# Substitutions in a nanobody against a Williamsia DUF2505 protein

Our target was the DUF2505 domain-containing protein from Williamsia.

Target sequence: MATKLQHTIEFPFGMAAYRKAISDPEYWSTLAVGSDKAPGELESADITDTGAQIALIQKIPADKLPSAVTSMIPGDLAIHRTVSIEFTSDDRSAGTFDATVNGAPATTSGTIEATGAEKCSIAFTGEVTVRIPLIGGKIEKMIAENMRTLFEAERDFTIAWHDEHP

Starting nanobody, numbered sequentially along the chain: ELQLVESGGGLVQAGGSLTVSCAASGDTIGDYFLGWSRQAPGKERELVAEIDLDDDADYADTVKGRFTISRDNAKNTLYLQMNSLKPEDTAMYYCAALKLRPDGSYRVHWGQGTQVTVSG

Backbone model:
Amino acid sequence: MATKLQHTIEFPFGMAAYRKAISDPEYWSTLAVGSDKAPGELESADITDTGAQIALIQKIPADKLPSAVTSMIPGDLAIHRTVSIEFTSDDRSAGTFDATVNGAPATTSGTIEATGAEKCSIAFTGEVTVRIPLIGGKIEKMIAENMRTLFEAERDFTIAWHDEHP
Amino acid sequence: ELQLVESGGGLVQAGGSLTVSCAASGDTIGDYFLGWSRQAPGKERELVAEIDLDDDADYADTVKGRFTISRDNAKNTLYLQMNSLKPEDTAMYYCAALKLRPDGSYRVHWGQGTQVTVSG
Repeated sequence: MATKLQHTIEFPFGMAAYRKAISDPEYWSTLAVGSDKAPGELESADITDTGAQIALIQKIPADKLPSAVTSMIPGDLAIHRTVSIEFTSDDRSAGTFDATVNGAPATTSGTIEATGAEKCSIAFTGEVTVRIPLIGGKIEKMIAENMRTLFEAERDFTIAWHDEHP
Repeated sequence: ELQLVESGGGLVQAGGSLTVSCAASGDTIGDYFLGWSRQAPGKERELVAEIDLDDDADYADTVKGRFTISRDNAKNTLYLQMNSLKPEDTAMYYCAALKLRPDGSYRVHWGQGTQVTVSG
């Protein structure tokens, strides 16, 4: 069983500014640190003129997780993410993302499409799969909602980063 | 080892109500995720309702508002109250229990089922 994930974020600036942000190594290292309580880490960032290959770990403190999750995975949740982006034109990039969780039969994967010369829009399309009887579907829905929240937080981060790096 | 035995199934008219029960033995159910699934002839088994360790329940869209899952840890029993029954609710109803081990592995325990038939 799998749960569909579809979400779109929009920036008040265009693709050129978005591309400038994600082409800066400091953008990714700053993003990866994340929250005060459970700081993440950047595992790798390979950025070129044609795209980016990013691997990072994001963490959610155990006290912020539903009991269904903490019963399966003791401790803080570690989410291993990869992002692959190709700059296909001045106004477009295409990519993929994957997320896995340590100690759980849970995967998320999908595509990333960024467009917009004046206002950049990023569409995330994918699926969440949790292979656990009884509770897998409930956990898939929780993960999908958390992923949407993560994408919104990354939008807010990117807007703030852009304002600070004119 | 946890054993699960369903009871309370039977024939009921459309619009009626029925409670099915799942008695557990060999272990206590307090540390288990619990649920009810059903299987109609020629159909795949589907999850109907689940209840987690904090007694938070979730339901399939087809039964939401009509069915209520509950547990009584003192009696070691899981319940499904079914109201406003429809002919499409006709199925074999199975209870299930899942407990995680410290290493993250798990085992699902299933009962043998109880038949619910809704006529009219």

Every structure and binding outcome here was predicted by computation, and none was measured.

## 1. Positions 50, 58 and 106

We begin with Glu50Phe + Asp58Tyr + Tyr106Arg, which the calculation disfavored against the starting design. Originally, the binder's Glu50 in CDR2 lay against target Lys138, and Asp58 grazed it. Tyr106 in CDR3 hydrogen-bonded to the backbone of target Arg131 and rested on Ile132 and Pro133. The mutant could not be placed reliably, perhaps because it gave up both the ring at 106 and two acids near a lysine.

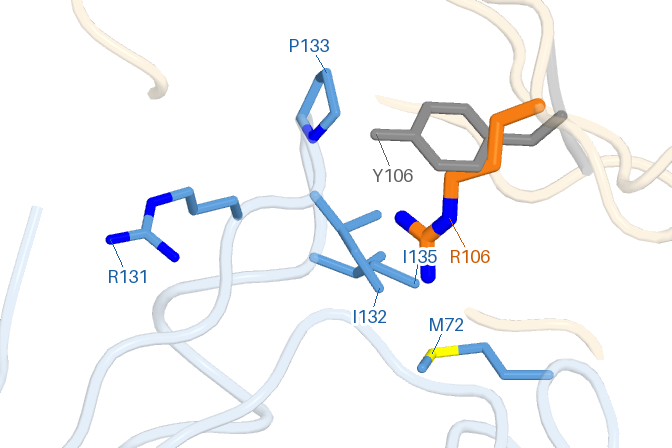
Tyr106Arg, laid onto the earlier pose, with the old side chain gray, the new one orange, and target residues including Arg131, Ile132 and Pro133 blue. These views use one predicted model apiece and draw its polar contacts as dashes; only those that persist from model to model count as bonds in the text.

## 2. Positions 52 and 96

Asp52Thr + Ala96Leu reduced predicted binding. The binder's Asp52 in CDR2 had formed a salt bridge with target Lys138, while Ala96 in CDR3 touched target Leu134. No dependable pose emerged. Threonine cannot supply the charge and leucine needs more room, so either could have been responsible.

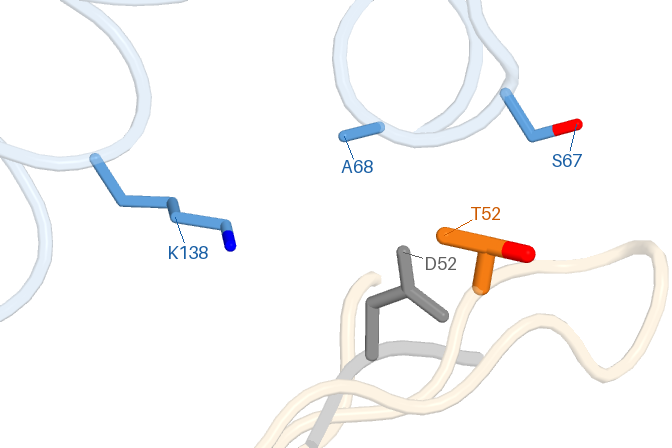
Asp52Thr beside target Ser67, Ala68 and Lys138.

## 3. Positions 35, 56 and 106

Gly35Asn + Asp56Glu + Tyr106Phe was predicted to be harmful, and its placement was uncertain. The binder's Gly35 in CDR1 and Asp56 in CDR2 had only brushed target Leu134 and Lys138, respectively. Phenylalanine kept the ring at 106 but lacked the hydroxyl suited to bonding with the target's Arg131 backbone. We cannot separate that loss from the two enlarged side chains.

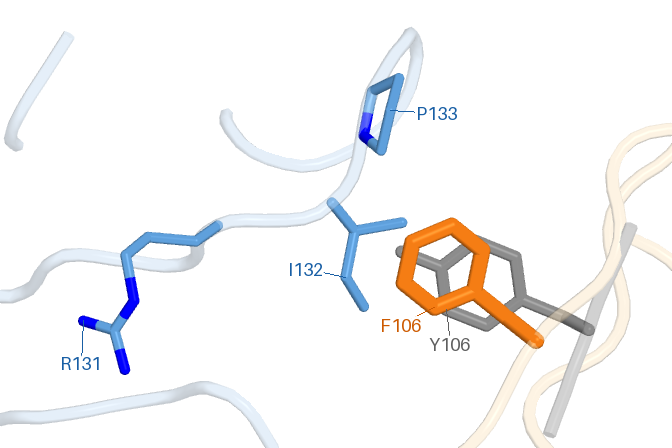
Tyr106Phe with target Arg131, Ile132 and Pro133.

## 4. Positions 52, 54 and 100

Asp52Ala + Asp54His + Leu100Tyr was disfavored by the calculation. It altered three binder contacts at once: Asp52's salt bridge to target Lys138, Asp54's hydrogen bond to target Ser67, and the packing of Leu100, in CDR3, against target Met72. Without a trustworthy new pose, the loss of CDR2 acids was only a plausible explanation.

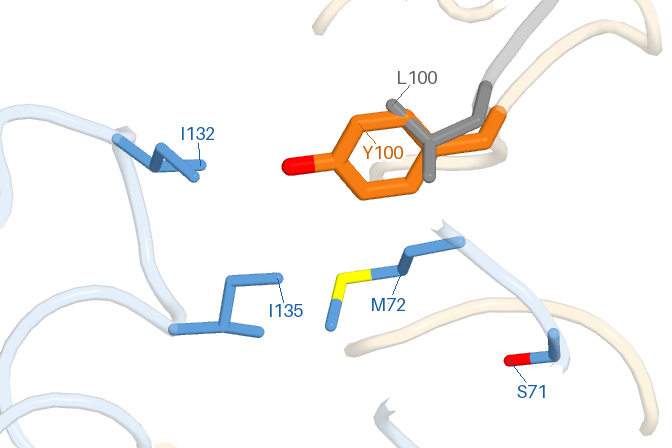
Leu100Tyr among target Ser71, Met72, Ile132 and Ile135.

## 5. Positions 96 and 98

With Ala96Arg + Leu98Phe, predicted binding fell. These CDR3 positions had met target Leu134 and Pro133, respectively, on a nonpolar loop. A long charged side chain and a rigid ring may have been hard to accommodate there, although the modelled complex was too uncertain to show it.

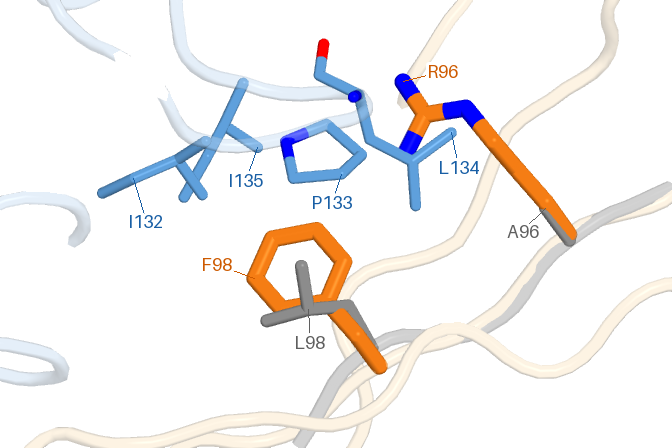
Ala96Arg + Leu98Phe, laid onto the earlier pose, near target Ile132, Pro133, Leu134 and Ile135.

## 6. Position 106

Now take Tyr106Arg alone: it was predicted to be harmful, so the starting design remained the running best. No convincing pose replaced the one in which the binder's tyrosine met target Arg131, Ile132 and Pro133. Arginine can donate hydrogen bonds, but an aromatic ring probably covered the proline and isoleucine better.

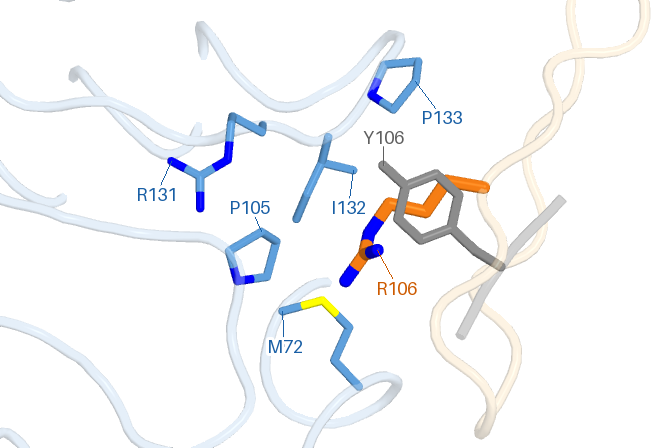
Tyr106Arg near target Pro105, Arg131, Ile132 and Pro133.

## 7. Positions 96 and 104

Ala96His + Gly104Trp greatly improved predicted binding, and both substitutions entered the running best. Consider position 104 in CDR3. Glycine had scarcely reached target Met72, whereas tryptophan lay against the target's Met72, Ile73, Gly103, Ala104, Pro105 and Ile132. Histidine at 96 simply kept the contact with target Leu134.

Elsewhere, binder Asp54 and Asp56 gained hydrogen bonds to target Ser67 and Lys138, while binder Leu47 left target Leu134 and binder Val108 left target Pro133. Covering a largely nonpolar patch with the broad indole ring was a likely benefit, but this pair alone could not assign the credit.

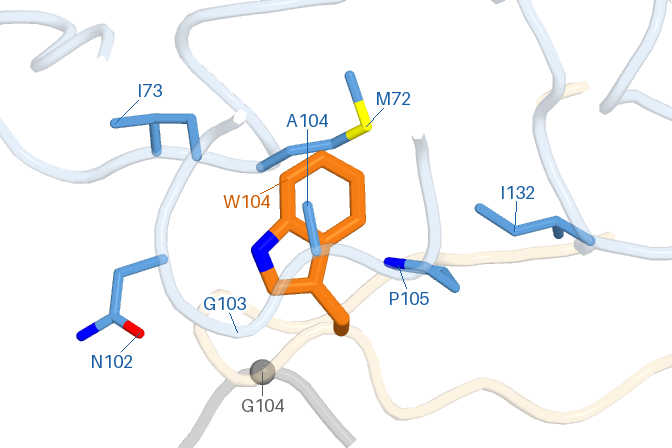
Gly104Trp with target Met72, Ile73, Gly103, Ala104, Pro105 and Ile132.

## 8. Positions 53 and 104

Leu53Ile + Trp104Ile was strongly disfavored by the calculation. The binder's Leu53 in CDR2 had only skimmed target Ser71, whereas Trp104 had covered a whole patch. No reliable pose remained. Isoleucine is hydrophobic too, so size and flatness may have mattered at 104, though the substitution at 53 could have contributed.

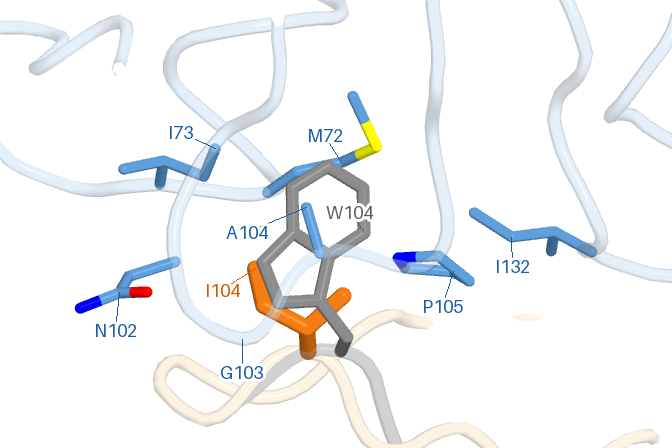
Trp104Ile amid target Met72, Ile73, Pro105 and Ile132.

## 9. Positions 96, 104 and 108

His96Ala + Trp104Gly + Val108Leu lowered predicted binding. Alanine still touched target Leu134, leucine at 108 in CDR3 met target Pro133, and the binder's framework Leu47 returned to target Leu134. Glycine at 104, however, kept only a faint contact with target Gly103. The packing gained apparently did not make up for the uncovered patch and looser contacts at target Ser67 and Ala68.

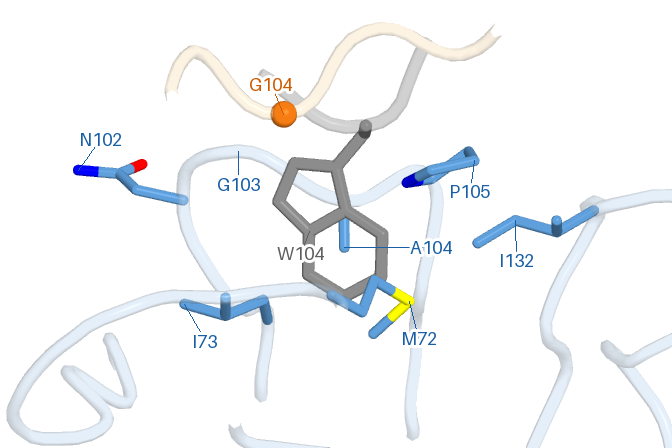
Trp104Gly beside target Met72, Ile73, Gly103 and Pro105.

## 10. Positions 33 and 104

Phe33Tyr + Trp104Gly was predicted to be very harmful. The binder's Phe33 in CDR1 had sat against target Ala68 and Ile135. This mutant brought a hydroxyl to that nonpolar spot while removing the indole at 104, and it could not be positioned with confidence. Both changes may have carried a cost.

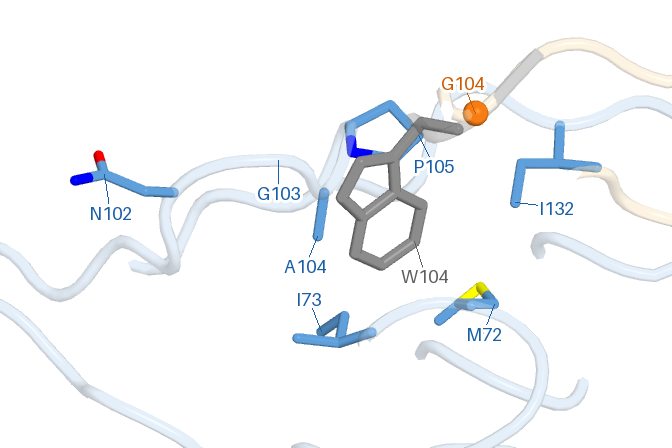
Trp104Gly with target Met72, Ala104, Pro105 and Ile132.

## 11. Positions 50 and 52

Glu50Asp + Asp52Gly left predicted binding essentially unchanged, and was not carried forward. Follow the charge here. Binder position 52 lost its salt bridge to target Lys138, but the new Asp50 formed one, and binder Asp58 gained another with target Lys141. This suggested that a neighboring acid could stand in for Asp52.

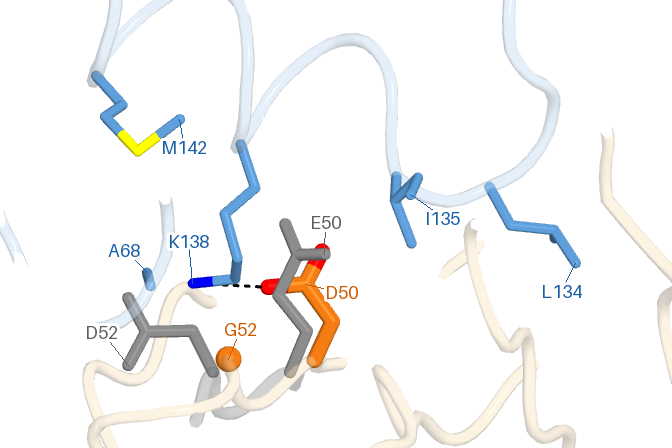
Glu50Asp + Asp52Gly near target Leu134, Ile135 and Lys138.

## 12. Positions 96, 101 and 108

His96Ala + Arg101Phe + Val108Leu was favored by the calculation and became the running best. Ala96 kept the contact with target Leu134, and Leu108 reached target Pro133. Position 101, also in CDR3, stayed marginal, grazing target Ile73 instead of Met72. Binder Leu47 regained target Leu134, and binder Glu50 added packing on target Ile135 and a salt bridge to Lys138.

Recall that mutant 9 shared two of these substitutions, but lacked Trp104 and Phe101. The comparison suggested that histidine was dispensable and tryptophan valuable, while leaving the role of Phe101 open.

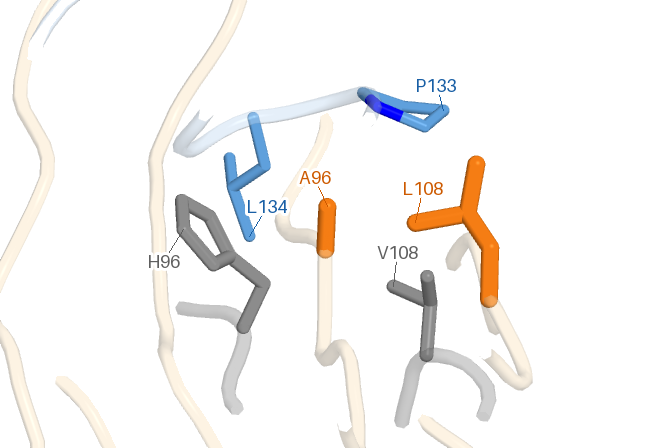
His96Ala + Val108Leu beside target Pro133 and Leu134.

## 13. Positions 33, 104 and 106

Phe33Tyr + Trp104Gly + Tyr106Arg sharply reduced predicted binding. Two hydrogen bonds appeared, from binder Tyr33 and Arg106 to the target backbone at Ala68 and Arg131. Yet Gly104 held no lasting contact, and position 106 no longer covered target Ile132 and Pro133. The new polar bonds seemed poor compensation for so much aromatic packing.

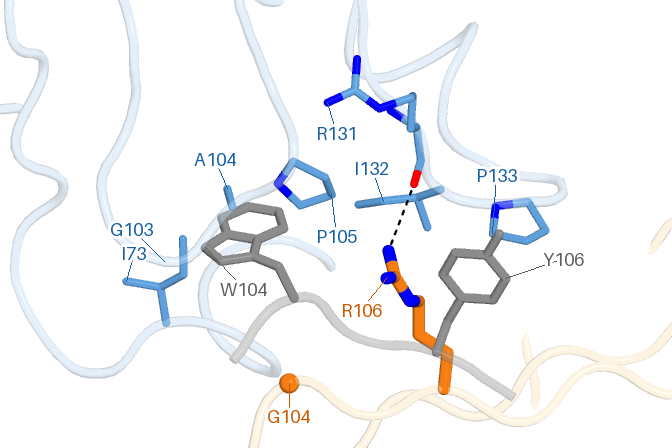
Trp104Gly + Tyr106Arg with target Ile73, Pro105, Arg131, Ile132 and Pro133.

## 14. Positions 32 and 104

Tyr32Lys + Trp104Gly was disfavored by the calculation. Neither side chain at CDR1 position 32 engaged the target steadily, while glycine at 104 merely brushed target Met72, Gly103 and Pro105. That again pointed toward the missing indole, although an indirect effect of the lysine could not be excluded.

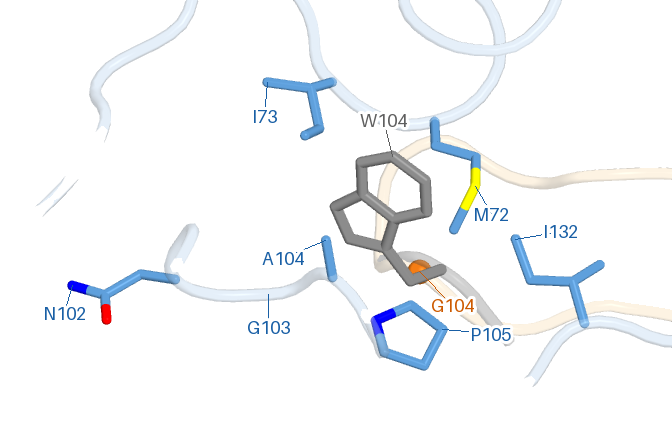
Trp104Gly near target Met72, Gly103 and Pro105.

## 15. Positions 56, 98 and 100

For Asp56Tyr + Leu98Tyr + Leu100Ile, predicted binding dropped steeply. The binder's Leu98 had nestled against target Ile132, Pro133 and Leu134, its Asp56 had made a backbone hydrogen bond to target Lys138, and its Leu100 had made only light contacts. Tyrosine at 98 may have crowded the target loop, as phenylalanine may have in mutant 5, but neither mutant gave a credible pose or isolated that position.

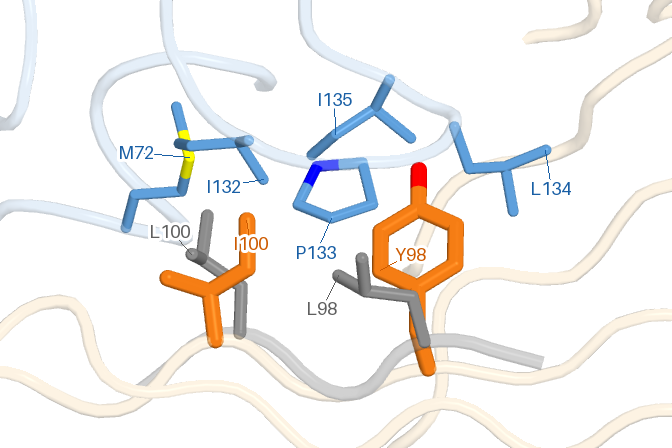
Leu98Tyr + Leu100Ile among target Met72, Ile132, Pro133, Leu134 and Ile135.

## 16. Positions 52 and 54

Asp52Arg + Asp54Gln was predicted to be severely harmful. Neither new side chain held on to the target, so the salt bridge to its Lys138 and the hydrogen bond to its Ser67 disappeared. Binder Glu50 and Asp56 lost their bonds to that lysine too. Unlike in mutant 11, no acid took over, and the added positive charge plausibly unsettled the whole cluster.

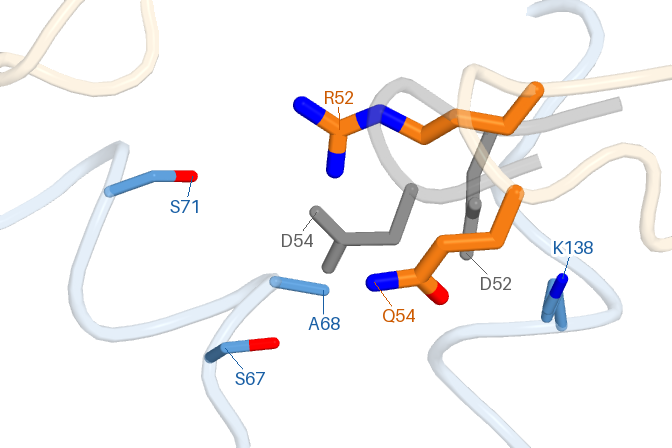
Asp52Arg + Asp54Gln with target Ser67, Ala68, Ser71 and Lys138.

## 17. Position 58

Asp58Asn was predicted to be harmless, with no clear gain, and the running best kept its aspartate. That CDR2 residue had leaned on target Lys138, whereas asparagine only skirted Lys138 and Lys141. The charge at this position therefore seemed optional, at least with the other acids present.

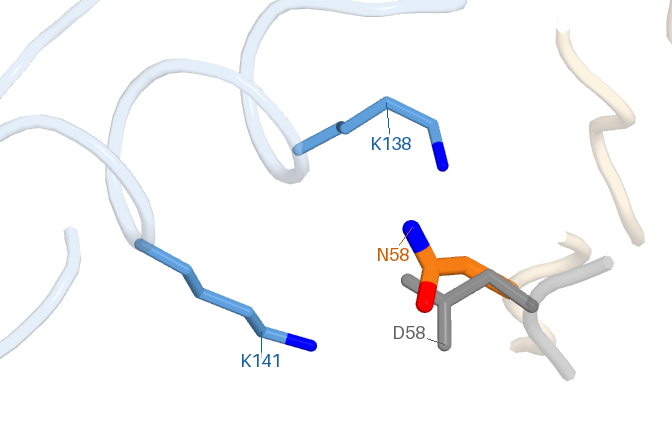
Asp58Asn beside target Lys138 and Lys141.

## 18. Position 33

Phe33Ile improved predicted binding and was kept. In CDR1, phenylalanine had touched target Ala68 and Ile135, while isoleucine met Leu134 and Ile135. Binder Leu53 and Asp54 gained contacts with target Ser67, and binder Leu100 reached target Ala68, although binder Leu98 and Trp104 slipped off target Ile132. The smaller, branched side chain probably let the surrounding loops settle more closely against the target helix.

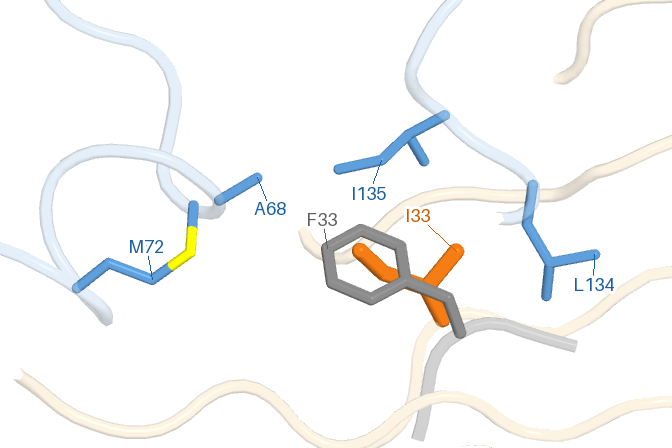
Phe33Ile with target Ala68, Met72, Leu134 and Ile135.

## What the predictions favored

Mutant 18 was the best design overall, with predicted binding far better than at the start. It carried Phe33Ile + Arg101Phe + Gly104Trp + Val108Leu, with position 96 back at alanine.

Final sequence: ELQLVESGGGLVQAGGSLTVSCAASGDTIGDYILGWSRQAPGKERELVAEIDLDDDADYADTVKGRFTISRDNAKNTLYLQMNSLKPEDTAMYYCAALKLFPDWSYRLHWGQGTQVTVSG

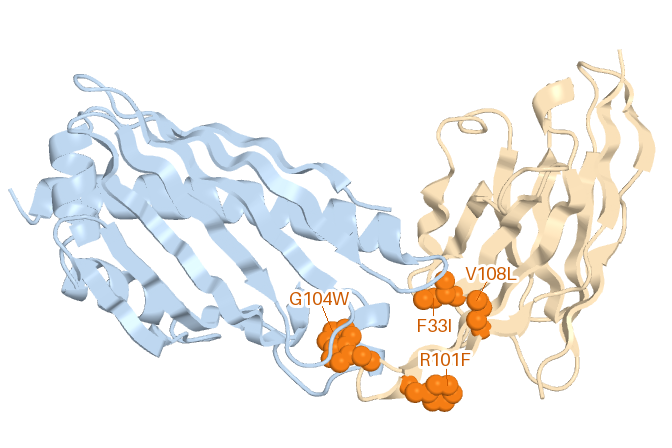
The whole final complex, with the target pale blue, the binder pale orange, and side chains that differ from the start as orange spheres.

So what did this target want? First, the predictions favored tryptophan at binder position 104, spread over the target patch around Met72, Ile73 and Pro105. Second, they favored nonpolar cover for target Pro133, Leu134 and Ile135, supplied by the binder's Ile33, Leu47, Ala96, Leu98, Tyr106 and Leu108. Third, they favored an acid at binder position 50 or 52 to pair with target Lys138, with binder Asp54 nearby to hydrogen-bond to target Ser67. The charge at 58 was expendable.

As for what to avoid, the calculation disfavored arginine at binder position 106 even on its own. It also disfavored every mutant that shrank Trp104, put a ring at 98, or removed Asp52 without a replacement salt bridge, though those changes always came with others.